# Designing a nanobody against an ABM domain

The target is a bacterial ABM domain-containing protein.

Target sequence: MYTRNVRIKLRANSAPEFSRILAEEIIPLLRKQVGFQDEITLVAAKRNEAIAISFWDNQVNADAYNHVAYLDVLRALSKVVESMPIVETFELVDSTFHEIAASAA

Starting nanobody: EVQLVESGGGLVQPGGSLRLSCAASGRTYSIELIGWFRQAPGKGRELVASIRWSDGRSYYPDSVEGRFTISRDNAKRMVYLQMNSLRAEDTAVYYCAADYKVSSHRTETYWGQGTQVTVSS

In silico complex, binder last:
Amino acid sequence: MYTRNVRIKLRANSAPEFSRILAEEIIPLLRKQVGFQDEITLVAAKRNEAIAISFWDNQVNADAYNHVAYLDVLRALSKVVESMPIVETFELVDSTFHEIAASAA
Amino acid sequence: EVQLVESGGGLVQPGGSLRLSCAASGRTYSIELIGWFRQAPGKGRELVASIRWSDGRSYYPDSVEGRFTISRDNAKRMVYLQMNSLRAEDTAVYYCAADYKVSSHRTETYWGQGTQVTVSS
């Protein structure tokens, strides 16, 4: 399993609007993407920061999402971001929320 | 490193047009996206156009869709923002920003210094 960790600098006092956009526009879009598994989104409202962590079955599908749909996500976030989000990707090694089928044996 | 320099701002009447330019230099092959942000007085920055460097796919928020067009010329390392049907609410400092790979798994953002656009009669 593969993650996209997106660090977002929010405009001042926009955390409630960010949460609404996430629930109403971004999560529905993600659920339609091939290979999407889950989303964990963290908000530090007093620091105007968020981290959105999306979970994908493999890197190929995460990269396909980045190519075909991530710009639509940026459009939805345009009212609440103060900069381009910073993207960092990882292989998922362990999770108590997800069963990891590719655990090394 | 990537460096960005904006130009083309100015004073224009409502309904008029301006074309902004963003000249990129340095490690431009690492660029994933270029976006235009704007910042009106007393407000935070707002993303108004994005273009993917590799294929030119672009997108716009509803507030400017149909009026603004982003384009790129990779050979000249240029990105353009054509702004038509300008309104008073488009008055802002416009920033070009590049989202680029610092490694195979991480991006960062470089910002230009901005160019002023003023829409008034």

The site spans a helical face (His67 to Ser78), a loop (Val81 to Pro85), a strand (Ile86 to Thr89) and nearby Arg11. Numbering is sequential along each chain, without an antibody scheme. All structures and outcomes here are computed, and none has been measured. Each mutant is built from and compared with the working design, the best so far.

## The framework and the three CDRs

Is swapping binder framework-adjacent glycine 35 to lysine, in CDR1, worth pursuing?

Result: No, predicted binding is far worse. Gly35 only grazes the target's Met84, and the mutant has no reliable pose. A long, charged side chain may not fit there.

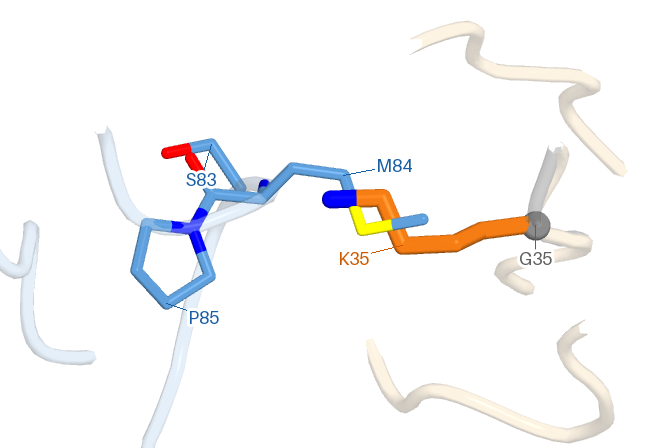
Glycine 35 to lysine, overlaid on the earlier pose by target Ser83, Met84 and Pro85, with the old side chain gray, the new orange and target residues blue. Here and below, any dashes link polar atoms that lie close in one sampled model; a bond that most other predictions lack is treated as absent in the text.

How do binder arginine 57 to phenylalanine, histidine 105 to arginine and threonine 107 to isoleucine rate together?

Result: Most likely very harmful to predicted binding. Arg57 in CDR2 hydrogen-bonds to the target's Val68 backbone, while CDR3's His105 and Thr107 pair backbone to backbone with target Thr89 and Val87. No convincing pose remains, and no single swap can be blamed.

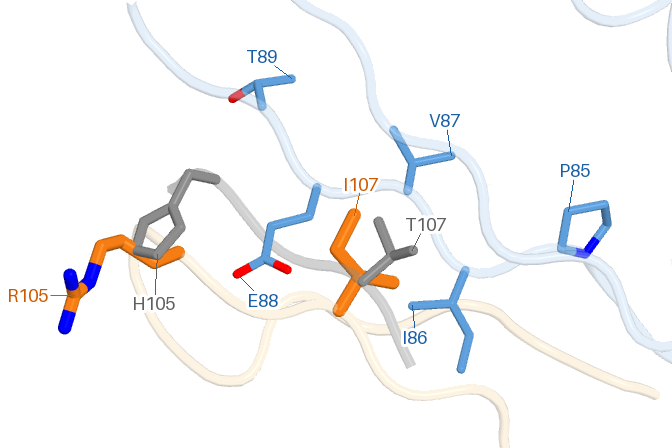
Histidine 105 to arginine and threonine 107 to isoleucine, overlaid on the earlier pose along target Pro85 to Thr89.

Is binder glycine 35 to leucine predicted to give the better design?

Result: No, it is predicted to be far worse, with no settled pose. Leucine might suit the target's greasy Met84, but it fares like lysine, suggesting that the problem is size.

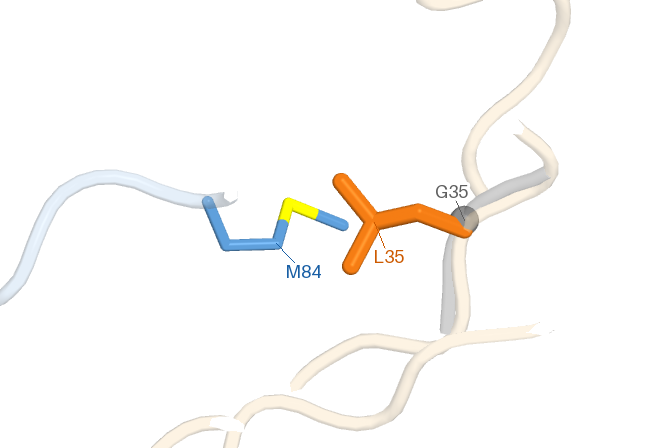
Glycine 35 to leucine, overlaid on the earlier pose near target Met84.

What do binder leucine 33 to phenylalanine and threonine 107 to valine do to recognition?

Result: Predicted recognition suffers greatly. CDR1's Leu33 rests on target Leu71, and phenylalanine adds bulk. Valine removes the hydroxyl that bonds to the target's Val87 backbone. Either could explain the lack of a dependable pose.

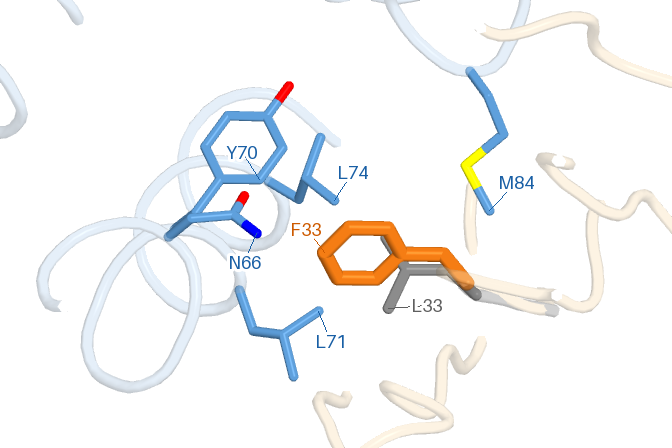
Leucine 33 to phenylalanine, overlaid on the earlier pose among target Tyr70, Leu71, Leu74 and Met84.

Is binder arginine 57 to asparagine with arginine 106 to glutamine worth pursuing?

Result: No, it is predicted to bind worse. Two positive charges go, including the one forming CDR3's salt bridge to target Glu88. The pose is too uncertain to show new contacts.

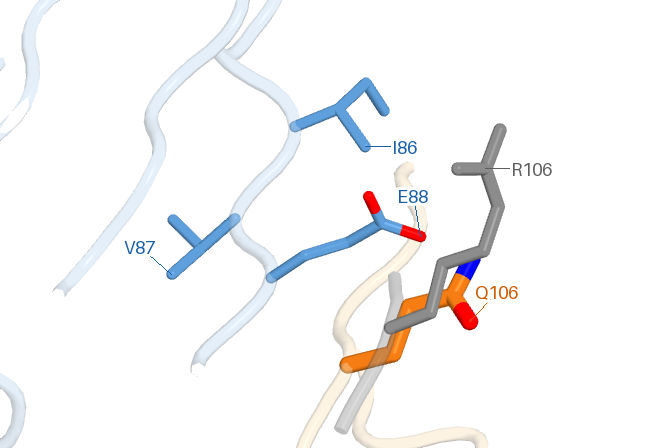
Arginine 106 to glutamine near target Ile86, Val87 and Glu88.

How does binder arginine 106 to tyrosine rate alone?

Result: Most likely harmful to predicted binding, with an uncertain pose. Tyrosine cannot form a salt bridge with target Glu88, so the positive charge probably matters.

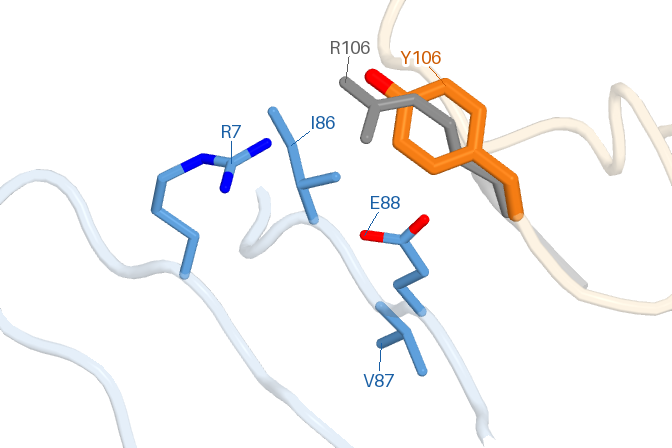
Arginine 106 to tyrosine near target Arg7 and Glu88.

Do binder leucine 33 to tryptophan, tyrosine 59 to valine and threonine 109 to leucine make a better binder?

Result: No, the prediction is worse. Leu33 and CDR2's Tyr59 lie against target Leu71, Tyr59 also meets Arg75, and CDR3's Thr109 rests on Met84. The swaps reshape both patches at once, and no trustworthy pose separates their effects.

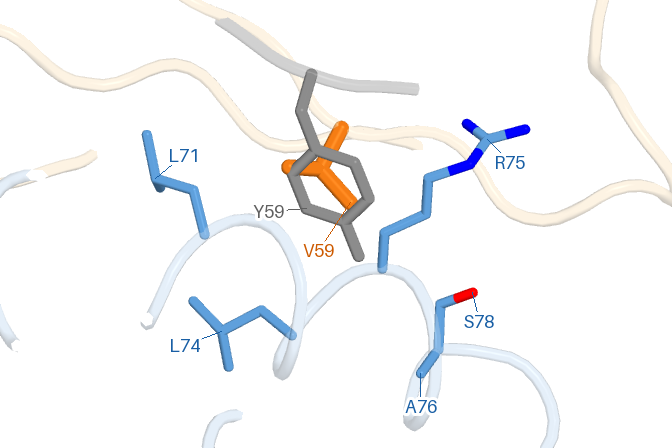
Tyrosine 59 to valine near target Leu71, Leu74 and Arg75.

How does binder histidine 105 to leucine affect recognition?

Result: Predicted recognition suffers badly, and no clear pose emerges. His105 holds target Thr89 through backbone atoms that leucine also has, so that contact does not explain the loss.

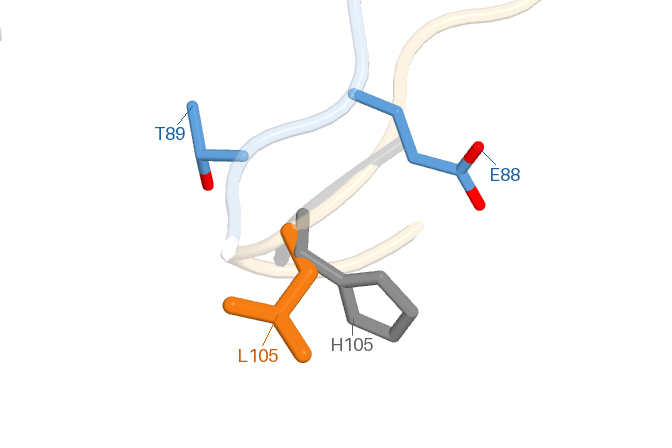
Histidine 105 to leucine near target Glu88 and Thr89.

## The helical face and its neighbours

Is binder arginine 57 to lysine worth pursuing?

Result: Yes, it is predicted to bind better and becomes the working design. Lysine keeps the charge but gives up the bond to target Val68 and only brushes Leu71. Elsewhere, binder Arg52 gains packing on target Leu71, binder Tyr59 hydrogen-bonds to target Asp72, and binder Glu46 meets target Arg11. The slimmer side chain may let its neighbours settle closer.

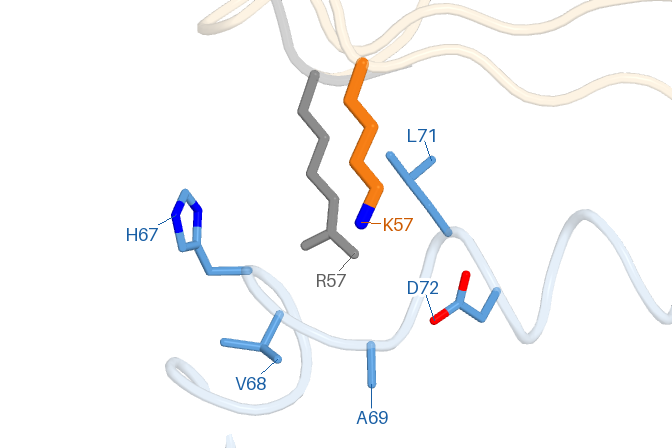
Arginine 57 to lysine near target Val68, Leu71 and Asp72.

How do binder arginine 52 to leucine and threonine 107 to serine rate?

Result: Most likely very harmful to predicted binding, leaving no reliable pose. CDR2's Arg52 bonds to the target's His67 backbone, which a leucine side chain cannot do. Serine keeps a hydroxyl, making position 52 the likelier cause, though the pair cannot prove it.

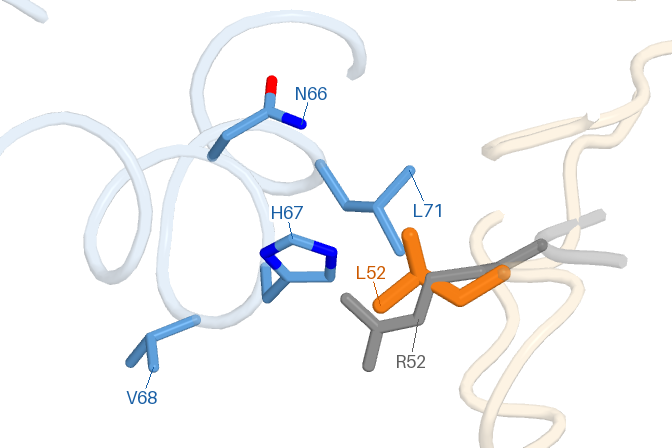
Arginine 52 to leucine near target His67, Val68 and Leu71.

Do binder arginine 52 to asparagine, histidine 105 to aspartate and threonine 109 to serine give a better binder?

Result: No, it is predicted to be worse. The shorter Asn52 loses the bond to target His67, and Ser109 only skims target Met84. Asp105 keeps the backbone pairing with target Thr89 but loses histidine's side-chain bond to it. A new salt bridge from binder Glu46 to target Arg11 apparently cannot compensate.

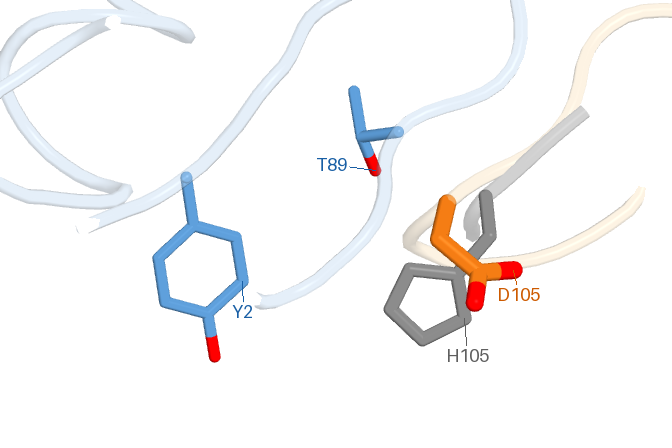
Histidine 105 to aspartate near target Tyr2 and Thr89.

What do binder arginine 52 to glycine, lysine 57 to isoleucine and tyrosine 59 to lysine do to recognition?

Result: Predicted recognition falls sharply, with no credible pose. The swaps remove the groups bonding to target His67 and Asp72 and put a positive charge near target Arg75. Any of these could contribute.

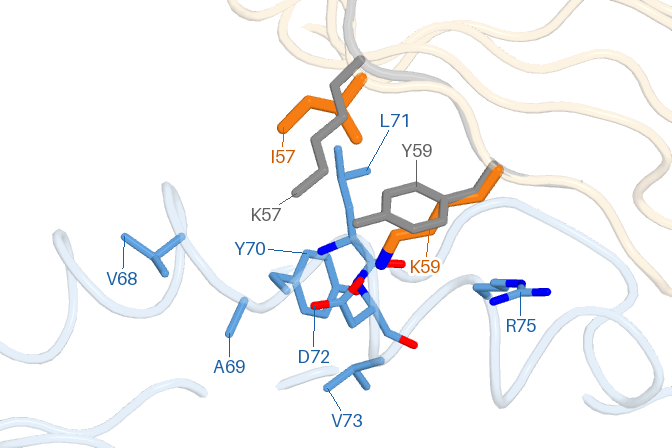
Tyrosine 59 to lysine and lysine 57 to isoleucine, overlaid on the earlier pose by target Leu71, Asp72 and Arg75.

## The Met84 loop, helix and strand

Is binder threonine 109 to tryptophan worth pursuing?

Result: No, predicted binding is far worse. Threonine sits against target Met84, and the mutant finds no dependable pose. The broad, rigid ring probably crowds the loop.

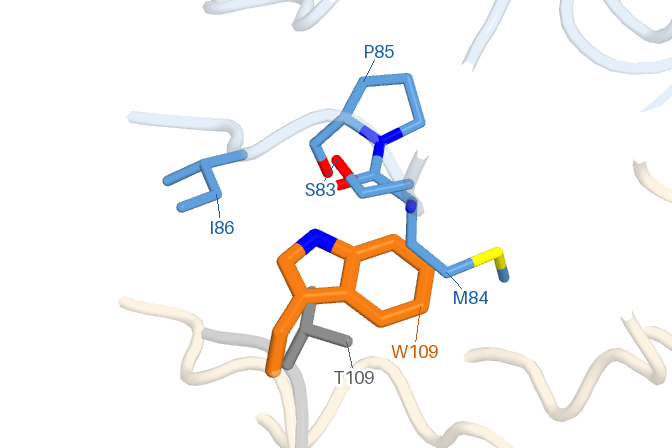
Threonine 109 to tryptophan, overlaid on the earlier pose by target Ser83 to Ile86.

How does binder arginine 52 to serine rate alone?

Result: Most likely very harmful to predicted binding, with an unresolved pose. Serine seems too short to reach the target's His67 backbone or cover Leu71. This isolates the position and fits the earlier losses involving leucine, asparagine and glycine.

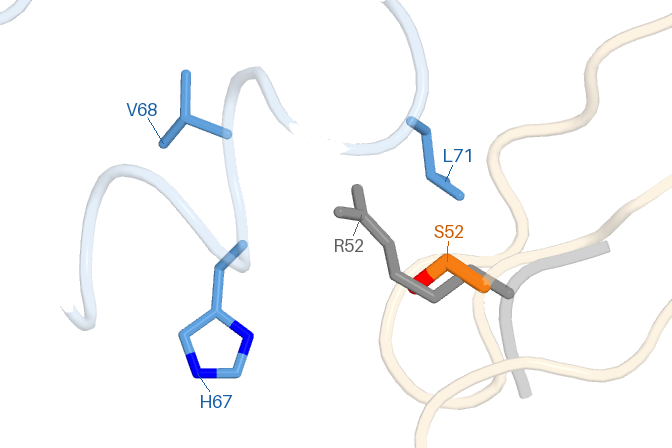
Arginine 52 to serine near target His67, Val68 and Leu71.

Do binder tyrosine 59 to methionine and threonine 107 to serine make a better binder?

Result: Yes, it is predicted to be better, and both swaps join the working design. Met59 gives up target Leu71 and Asp72, keeps Arg75 and reaches Leu74, a natural partner for a flexible, nonpolar chain. Ser107 preserves both bonds to target Val87. Binder Leu47 and Pro61 gain contact with target Val81 and Ser78 respectively, while binder Glu46 leaves Arg11. Neither swap can take sole credit.

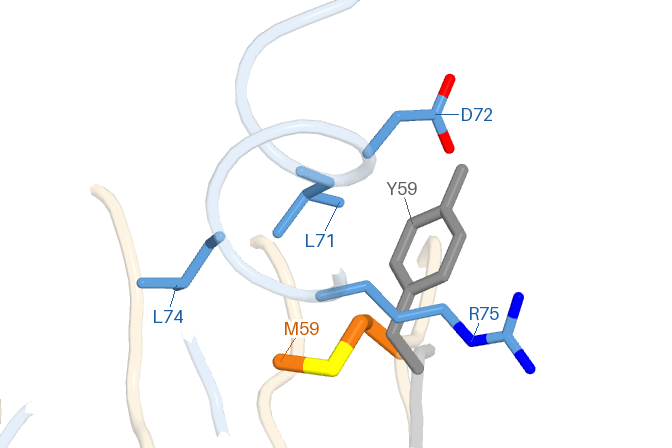
Tyrosine 59 to methionine near target Leu71, Asp72, Leu74 and Arg75.

How do binder aspartate 99 to glutamine, serine 104 to proline and threonine 109 to glutamine, all in CDR3, affect recognition?

Result: Predicted recognition improves, and all three are kept. Asp99 simply lay against target Met84, whereas Gln99 hydrogen-bonds to Tyr70 and the Pro85 backbone. Gln109 still packs against target Met84, bonds to its backbone and reaches Ile86. Pro104 loses serine's faint touch on target Thr89, though it may stiffen CDR3. Binder Leu33, Arg45 and Leu47 lose packing on target Leu71, Glu82 and Val81 respectively. The new hydrogen bonds plausibly outweigh this, but no swap is isolated.

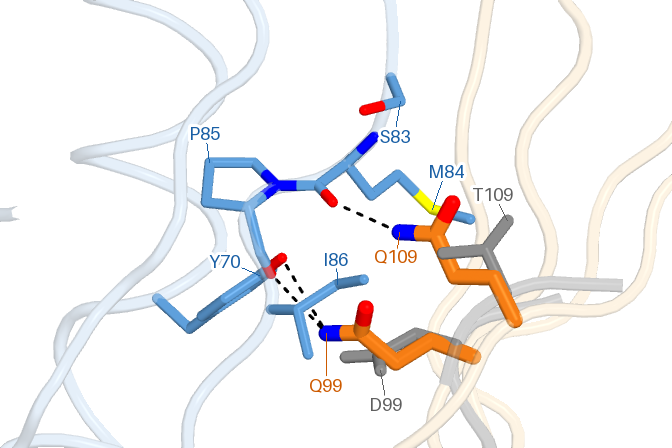
Threonine 109 to glutamine and aspartate 99 to glutamine near target Tyr70, Met84, Pro85 and Ile86.

## What this target wants

The best design carries Lys57, Met59, Gln99, Pro104, Ser107 and Gln109. It has a confidently modelled interface and is predicted to be far better than the start.

Final sequence: EVQLVESGGGLVQPGGSLRLSCAASGRTYSIELIGWFRQAPGKGRELVASIRWSDGKSMYPDSVEGRFTISRDNAKRMVYLQMNSLRAEDTAVYYCAAQYKVSPHRSEQYWGQGTQVTVSS

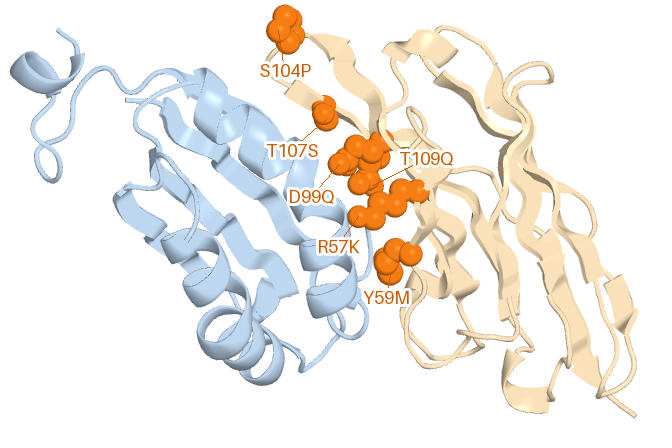
The final complex, with the target pale blue, the binder pale orange and changed side chains as orange spheres.

On the target's helical face, the predictions favor binder Arg52 reaching the His67 backbone, Lys57 beside Leu71, and nonpolar Met59 and Leu47 against Leu74. The binder's acidic Asp62 and Glu65, never varied, form salt bridges with target Arg75.

Around target Met84, they favor binder Leu33 and Phe37 for packing, with glutamines at 99 and 109 bonding to the loop's backbone. Along the target's strand, they favor backbone pairing from binder His105 and a small, hydroxyl-bearing residue at 107, with positive Arg106 beside Glu88, although that salt bridge is only a packing contact in the final model.

The predictions argue against bulk at binder position 35, tryptophan at 109, leucine at 105, tyrosine at 106 and shortening Arg52. Aromatics at 33 and nonpolar residues at 107 also look unfavorable, though they appear only alongside other swaps.